# Mutations at the interface of a nanobody with a DUF433 domain-containing protein

This site on the DUF433 domain-containing protein from Acidobacteriota posed a problem of mixed chemistry. Its helical portion placed leucine, alanine and tyrosine among charged lysine and glutamate side chains, while nearby strands and loops presented more rings and stretches of polar backbone. A binder had to cover the nonpolar surface without leaving buried polar groups unpaired.

Target sequence: MAQRKPSIKTKRGNPSTHEMVREIYEGKVYEYYPLGEYVVAARGVCGGRPTPKYTRMDARWVIGYLKLGRTAEDLAAAHGVPVEAIHEVVKLQSAYDYEKSYV

Starting nanobody (VHH) sequence: EVQLVESGGGLVQAGGSLGLSCSASGLISIIIFMGWYRQAPGKQREFVARIVFYIEPKYADTVKGRFTISRDNAKNTVYLQMNSLKPEDTAVYYCSSLDIDLRRYWGQGTLVTVSS

Co-folded model of the target and the binder:
Amino acid sequence: MAQRKPSIKTKRGNPSTHEMVREIYEGKVYEYYPLGEYVVAARGVCGGRPTPKYTRMDARWVIGYLKLGRTAEDLAAAHGVPVEAIHEVVKLQSAYDYEKSYV
Amino acid sequence: EVQLVESGGGLVQAGGSLGLSCSASGLISIIIFMGWYRQAPGKQREFVARIVFYIEPKYADTVKGRFTISRDNAKNTVYLQMNSLKPEDTAVYYCSSLDIDLRRYWGQGTLVTVSS
Repeated sequence: MAQRKPSIKTKRGNPSTHEMVREIYEGKVYEYYPLGEYVVAARGVCGGRPTPKYTRMDARWVIGYLKLGRTAEDLAAAHGVPVEAIHEVVKLQSAYDYEKSYV
Repeated sequence: EVQLVESGGGLVQAGGSLGLSCSASGLISIIIFMGWYRQAPGKQREFVARIVFYIEPKYADTVKGRFTISRDNAKNTVYLQMNSLKPEDTAVYYCSSLDIDLRRYWGQGTLVTVSS
């Protein structure tokens, strides 16, 4: 029988308090800030950079693979995440690029 | 309504230190960048420092090694510790943030005056 998986959707935090969500994942504490429906900034994962929940998919290398011609669908399938998570990573990277060019 | 409120500005002697803080309230979306800009009289506003959650900060070259930005995500508050202050650091310091929907917010500013 397939093992039941935890939800890959983030729990909505209160933006006013911005508290970390705390879960138990694979027997360990998993703490994160939700950045979207599927993407988080998780404690101890990629230096706190955005990743799809429960993954180590650094947003920077996701963008790099897309620029090299991988599709969002292919990346999502290869890493077992919804394609919407890849779209959220792209949106976050757009905000980073906007901020980097803002003077 | 989203509001950024700076505090901690004032008059300080050259070589001294000063700490600024900025608290965000009324948030409707996730804030991904918080940072500081400054504007001296007669000059264009310039970037000072920015931080993304608790990831490594970025600084303007003119303040590296003297200023430290940090963030308390639970309080939606960003701090700027300014050490080894120079008269050239005299400016109005503005807190700024960018949310995930690319909306930029600004505080009212806090004056820092560094006397020689």

All structures and binding effects were predicted rather than measured, and they may be mistaken. Residues were numbered sequentially along each chain, not by an antibody scheme. Every mutation was in the binder, and each mutant was built from and compared with the baseline, the best design up to that point. Mutations were carried forward only when their mutant became the baseline.

## I32→V and K58→E

With I32→V in CDR1 and K58→E in CDR2, the nanobody was predicted to bind better, and this mutant became the baseline. Binder residue 32 only grazed target L92 and A95, before and after. Binder K58 had lacked a steady partner, whereas E58 formed a hydrogen bond to target Y96 and a salt bridge to target K100. Binder N73 lost its packing against target H18. The new charge pair was the likelier source of the gain, although the mutations were not tested separately.

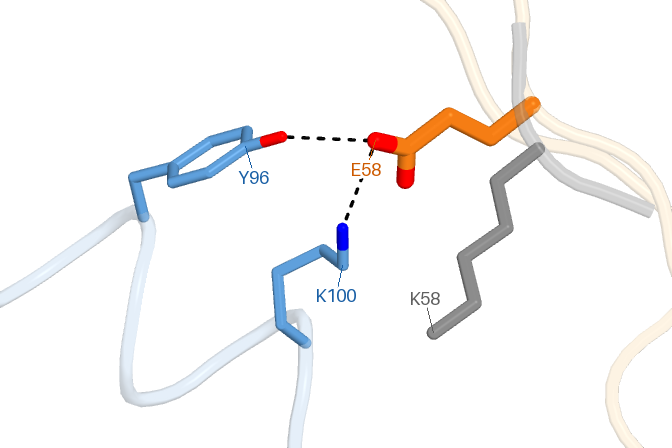
K58→E near target Y96 and K100, with the old side chain in gray, the new one in orange and target residues in blue. Here and below, any dashes link polar atoms that lie close in one sampled model; the text goes by what most predictions agree on, which may be fewer bonds.

## E58→Y and R104→G

The predicted effect of E58→Y with R104→G in CDR3 was strongly negative. Binder E58 had paired with target K100, while binder R104 had paired with target E99 and rested against target Y102. The mutant could not be placed reliably on the target, but neither replacement carried a charge, so the loss of both salt bridges was a plausible cause.

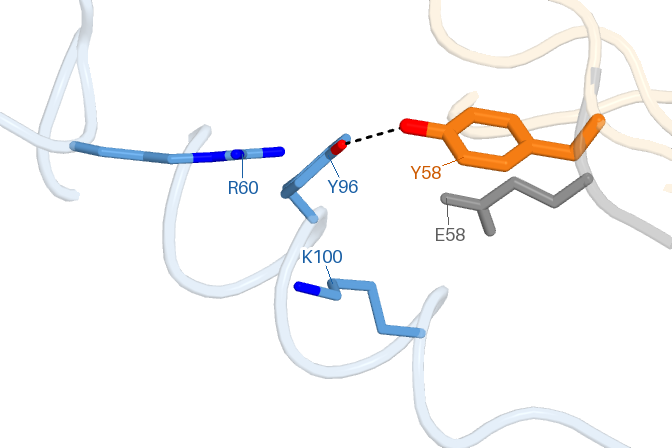
E58→Y with target R60, Y96 and K100.

## L98→E

On its own, L98→E in CDR3 was predicted to be very harmful. The leucine had lain against target A95 and Y98, a largely nonpolar patch of helix. No dependable arrangement emerged for the mutant. Glutamate probably suited this patch poorly, since removing water from a carboxylate is costly without a compensating partner.

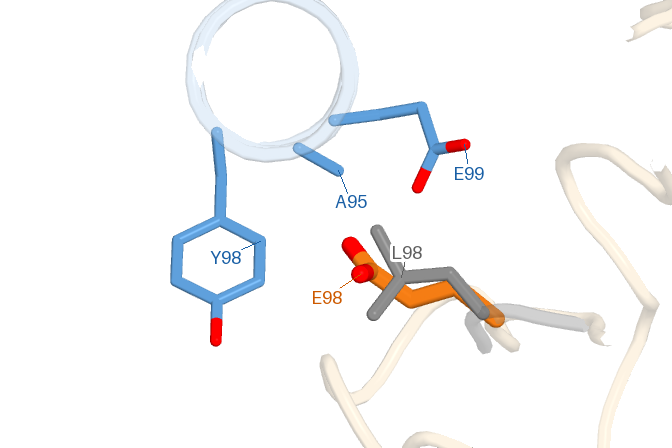
L98→E laid onto the baseline pose, beside target A95, Y98 and E99.

## I100→T and L102→R

Predicted binding was weaker after the CDR3 mutations I100→T and L102→R. Binder I100 had covered target K91 and L92, whereas threonine merely brushed K91. Binder R102 retained the leucine's contacts with target A95 and Y98 but brought a charge to that patch. Binder I30 also lost contact with target L35. Reduced nonpolar coverage may have explained the decline, with neither mutation singled out.

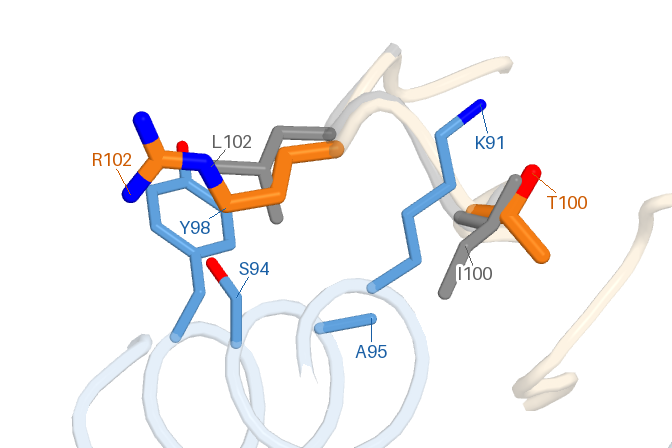
L102→R and I100→T near target K91, S94, A95 and Y98, with the old binder laid onto the new pose.

## F33→W

The CDR1 mutant F33→W was predicted to bind far worse. Phenylalanine had sat against target A95, Y96 and E99, and with tryptophan the geometry of the complex became uncertain. One interpretation was that the larger indole ring needed more room than this face of the helix allowed.

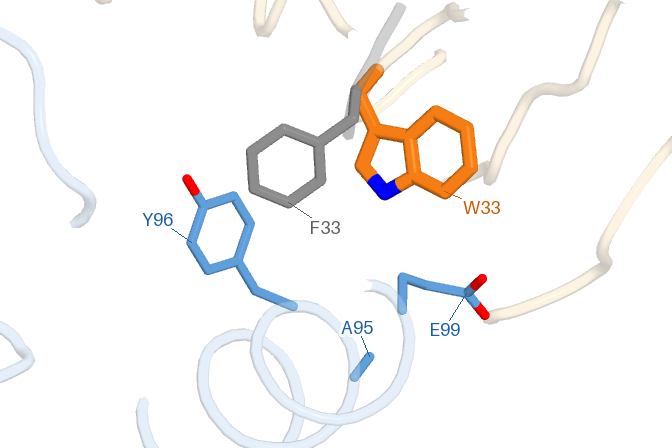
F33→W beside target A95, Y96 and E99.

## R50→I and L102→M

Combining R50→I in CDR2 with L102→M made predicted binding much weaker. Binder R50 had engaged target E99 through a salt bridge, close packing and a hydrogen bond to its backbone, and binder L102 had covered target A95 and Y98. The new contacts could not be established. Because methionine remained nonpolar while isoleucine could replace none of arginine's polar interactions, R50→I was the more likely cause.

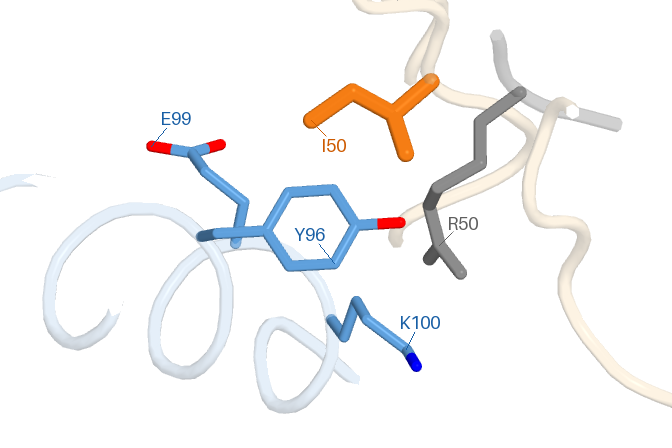
R50→I with target Y96, E99 and K100.

## L98→W

L98→W had a large negative predicted effect. No trustworthy model showed how tryptophan would meet target A95 and Y98, the leucine's partners. Together with the glutamate result, this suggested that the position required a suitable size and shape as well as nonpolar character.

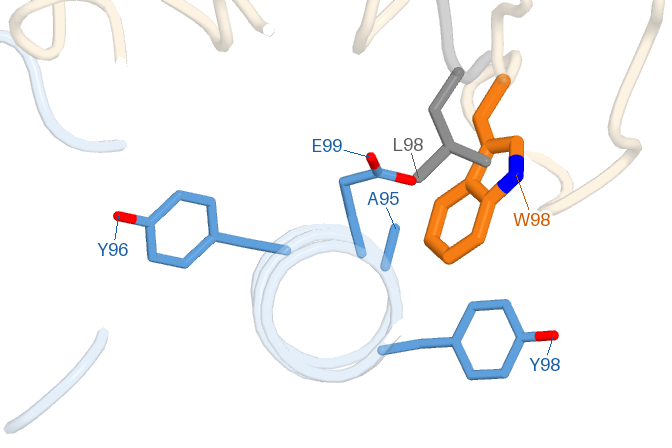
L98→W near target A95, Y96, Y98 and E99.

## I30→T and R50→Y

I30→T in CDR1 and R50→Y were together predicted to be very harmful. Binder I30 had made a nonpolar contact with target L35, and binder R50 had paired with target E99. The mutant's placement was unresolved. Threonine offered less hydrocarbon surface and tyrosine no positive charge, so either could have contributed.

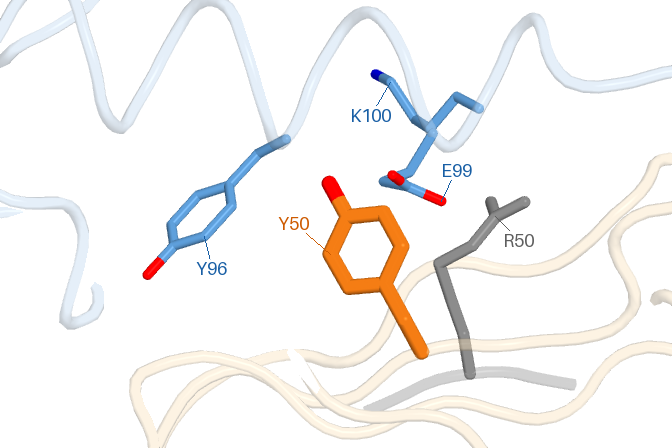
R50→Y beside target Y96, E99 and K100.

## Y54→Q and L98→D

The mutant carrying Y54→Q in CDR2 and L98→D was predicted to bind much worse. It gave up a ring against target Y33 and a leucine against target A95 and Y98, and it had no reliable bound orientation. Aspartate may have repeated the problem of glutamate at binder position 98, which left the effect of the glutamine unknown.

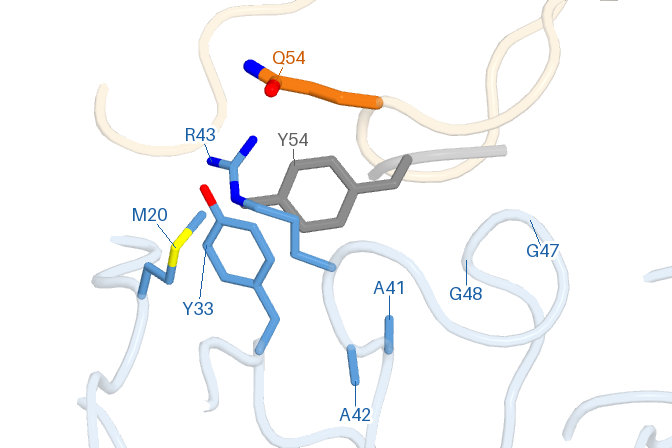
Y54→Q laid onto the baseline pose, with target residues including Y33, A41 and G48.

## I55→T and R104→K

Predicted binding became far weaker with I55→T in CDR2 and R104→K. Binder I55 had lain against the target loop at G48 and R49, and binder R104 had contacted target E99 and Y102. Lysine preserved the charge but lacked arginine's flat guanidinium group, and threonine was smaller and more polar than isoleucine. Without a dependable structure, the contacts could not explain why such modest changes cost so much.

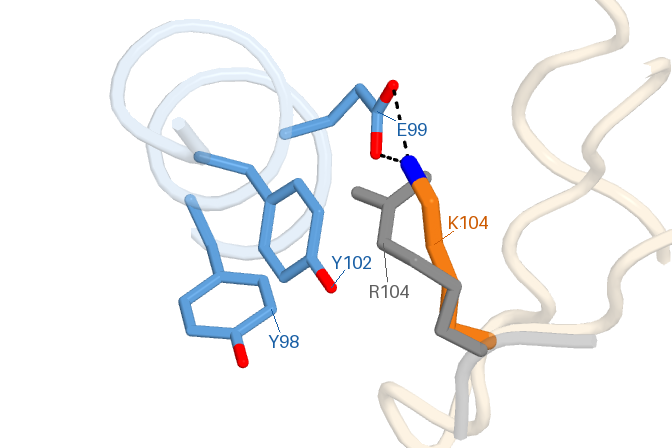
R104→K with target Y98, E99 and Y102.

## Y54→L and I100→W

Y54→L with I100→W was predicted to be harmless but of no clear benefit, and the baseline stayed as it was. Binder L54 kept the contact with target Y33 and added M20, A42 and R43. Binder W100 kept target K91 and L92 and reached G36 and E88, while binder N73 gained a hydrogen bond to target Y33. Both positions appeared to accept other hydrophobic side chains, at least together, but broader contact brought no predicted advantage.

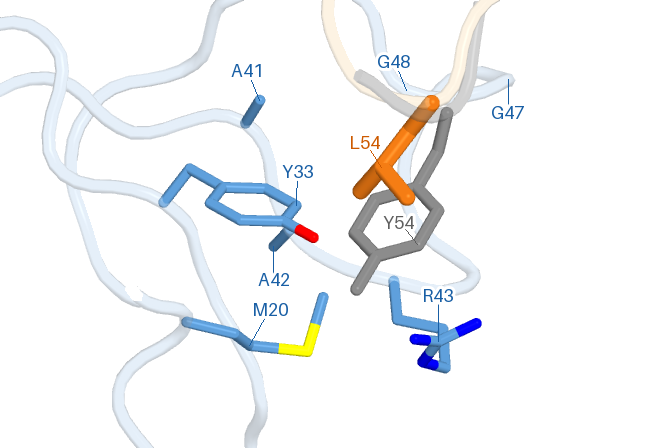
Y54→L among target residues including M20, Y33, A42 and R43.

## Y54→K and L98→Y

For Y54→K with L98→Y, the predicted effect was strongly negative. The original residues had contacted target Y33 and the target A95/Y98 patch, respectively, and their replacements could not be located with confidence. Tyrosine, like tryptophan, may have fitted poorly at binder position 98, although the added lysine charge could also have mattered.

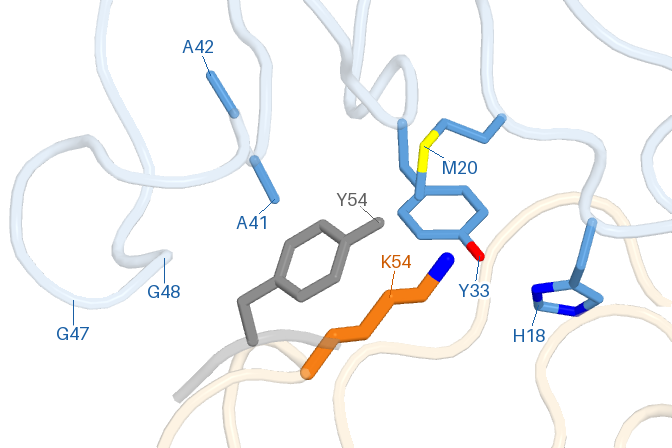
Y54→K laid onto the baseline pose, with target residues including H18, M20 and Y33.

## I30→V and R50→S

With I30→V and R50→S, the nanobody was predicted to bind far worse. Valine trimmed the side chain that had met target L35, and serine had neither the reach nor the charge to replace arginine at target E99. No convincing complex was obtained. Loss of the salt bridge seemed the larger chemical change, but its effect was not isolated.

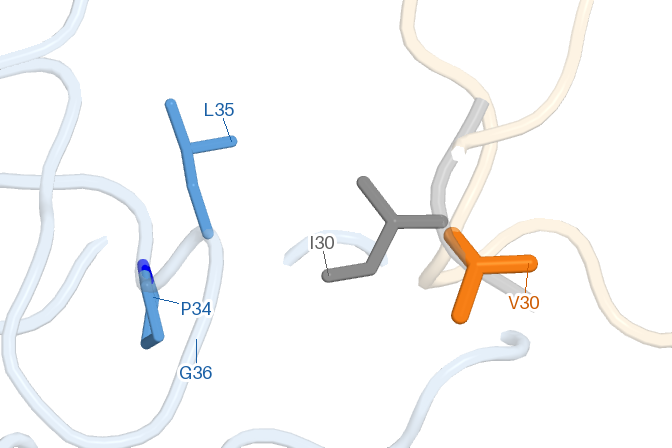
I30→V laid onto the baseline pose, beside target P34, L35 and G36.

## F33→T

F33→T alone was predicted to be helpful, and the mutant became the baseline. Of the phenylalanine's partners, target A95, Y96 and E99, threonine kept only E99. However, binder V32 now settled against target A95, binder Y54 reached target A41, and binder R50 gained a hydrogen bond to the backbone of target K100. Hydrogen bonds from binder Y37 to target E99 and from binder E58 to target Y96 were lost.

The preference at this position thus ran from threonine through phenylalanine to tryptophan, in order of increasing size. A smaller side chain may have let its neighbors fit the target more closely, even though it touched less of the target itself.

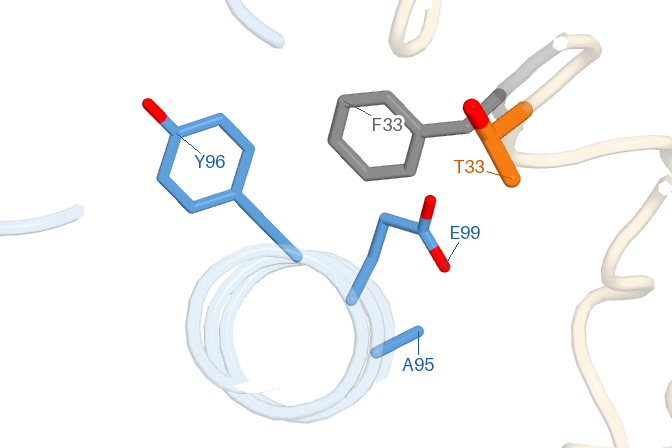
F33→T beside target A95, Y96 and E99.

## R50→Y and I55→T

Introducing R50→Y and I55→T left predicted binding much weaker. Binder Y50 lay against target Y96 and E99 but lacked arginine's salt bridge to E99 and its hydrogen bonds to the target backbone. Binder T55 kept target R49 while losing G48 and Y96. The salt bridge from binder E58 to target K100 also disappeared, although binder Y37 regained its hydrogen bond to target E99. Aromatic packing apparently could not offset these combined losses.

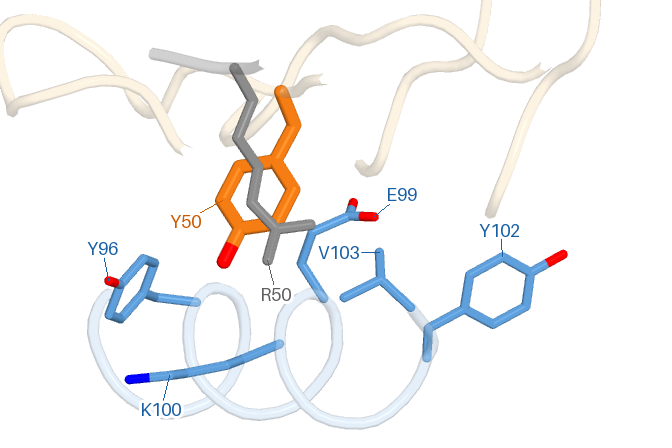
R50→Y with target Y96, E99, K100, Y102 and V103.

## I30→L and L102→K

The pair I30→L and L102→K was predicted to be harmful. Binder L30 did not maintain the contact with target L35, suggesting that side-chain branching mattered there. Binder K102 still lay along target A95 and Y98 and added a hydrogen bond to target S94, but binder R50 lost its hydrogen bonds to the backbone of target E99 and K100. The gains, including a hydrogen bond from binder T33 to target E99, seemingly did not compensate.

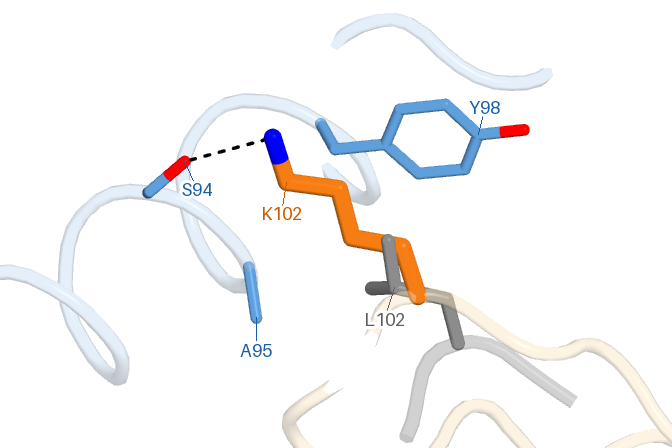
L102→K near target S94, A95 and Y98.

## V52→I and I55→L

Predicted binding was stronger with the CDR2 mutations V52→I and I55→L, and both entered the baseline. Binder V52 had contacted only target Y96, whereas the larger isoleucine also reached E99 and K100. Binder L55 preserved the contacts with target G48, R49 and Y96. Fuller packing against the helix was a plausible explanation, although neither mutation was tested alone. The gain came even though binder R50 lost its hydrogen bond to the backbone of target K100 and lay near that residue's like charge, and binder Y37 lost contact with target V103.

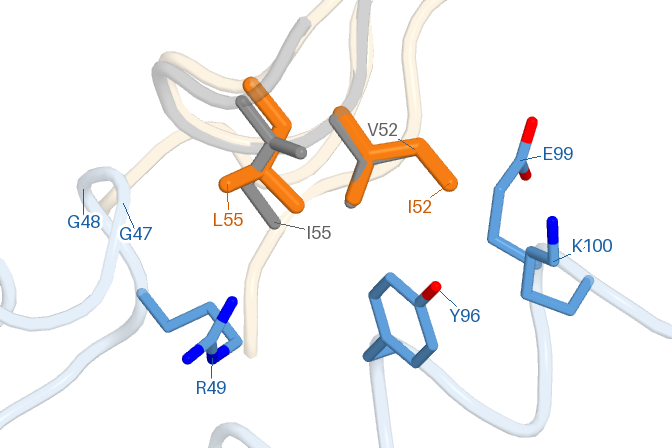
I55→L and V52→I with target G47, G48, R49, Y96, E99 and K100.

## I30→L and E58→R

I30→L combined with E58→R had a strongly negative predicted effect. Neither new side chain held a steady contact, so the packing against target L35 and the salt bridge to target K100 were both lost. Binder L27 and N76 also lost interactions with target S16. Placing a positive charge where glutamate had paired with lysine probably added to any cost of the leucine.

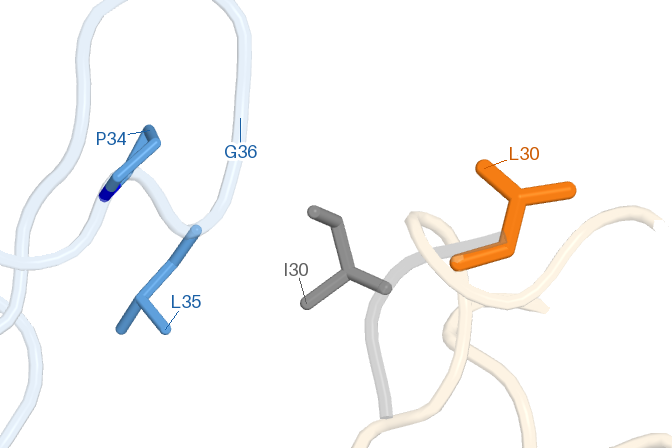
I30→L beside target P34, L35 and G36.

## S29→W and I31→S

The CDR1 mutant with S29→W and I31→S was predicted to bind much worse. The original residues had only skimmed target P15 and H18, respectively. Binder W29 spread across target R12 and P34 through E37, while binder S31 had no lasting partner. The nanobody shifted, gaining other CDR1 contacts but separating binder L27 from target S16 and binder F53 from target L92. The local gains may have come at the expense of the overall fit.

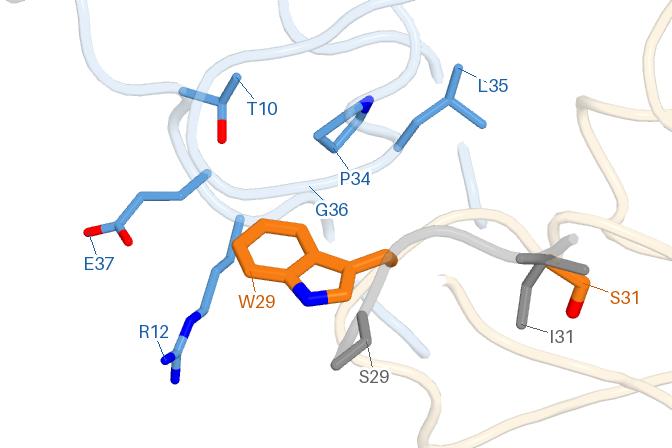
S29→W and I31→S near target R12, P34, L35, G36 and E37, with the old binder laid onto the new pose.

## The design carrying I32→V, F33→T, V52→I, I55→L and K58→E

The best design overall carried these five mutations. It was predicted to bind far better than the starting nanobody, and its interface was modelled with confidence.

Final sequence: EVQLVESGGGLVQAGGSLGLSCSASGLISIIVTMGWYRQAPGKQREFVARIIFYLEPEYADTVKGRFTISRDNAKNTVYLQMNSLKPEDTAVYYCSSLDIDLRRYWGQGTLVTVSS

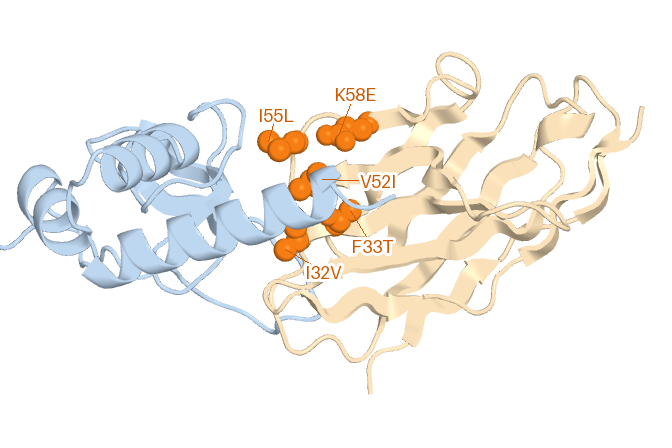
The whole final complex, with the target in pale blue, the binder in pale orange and side chains that differ from the start as orange spheres.

## What the predictions favored at this site

The predictions favored complementary charges along the target helix: binder R50 and R104 for target E99, binder E58 for target K100, and the untested binder D101 for target K91. Every mutant that replaced R50, E58 or R104 was predicted to bind far worse, although each also carried a second mutation.

Around these charges, the preferred binder side chains were a small threonine at 33, leucine at 98 and 102 near target Y98, and isoleucine at 52 with leucine at 55 around target Y96. Binder I30 appeared to suit target L35, while binder positions 54 and 100 tolerated a different hydrophobic pair. Unmutated binder residues completed the interface: F53 spanned target L35, P50, L92 and Y96, framework Y37, R45 and W106 surrounded target Y102, and framework R71, N73 and N76 engaged target H18.

The predictions argued most directly against extra bulk at binder position 33 and against acidic or aromatic residues at binder position 98. Paired mutations also cautioned against a positive charge at binder position 102, threonine at 55, and CDR1 changes that gained contacts while displacing the rest of the nanobody.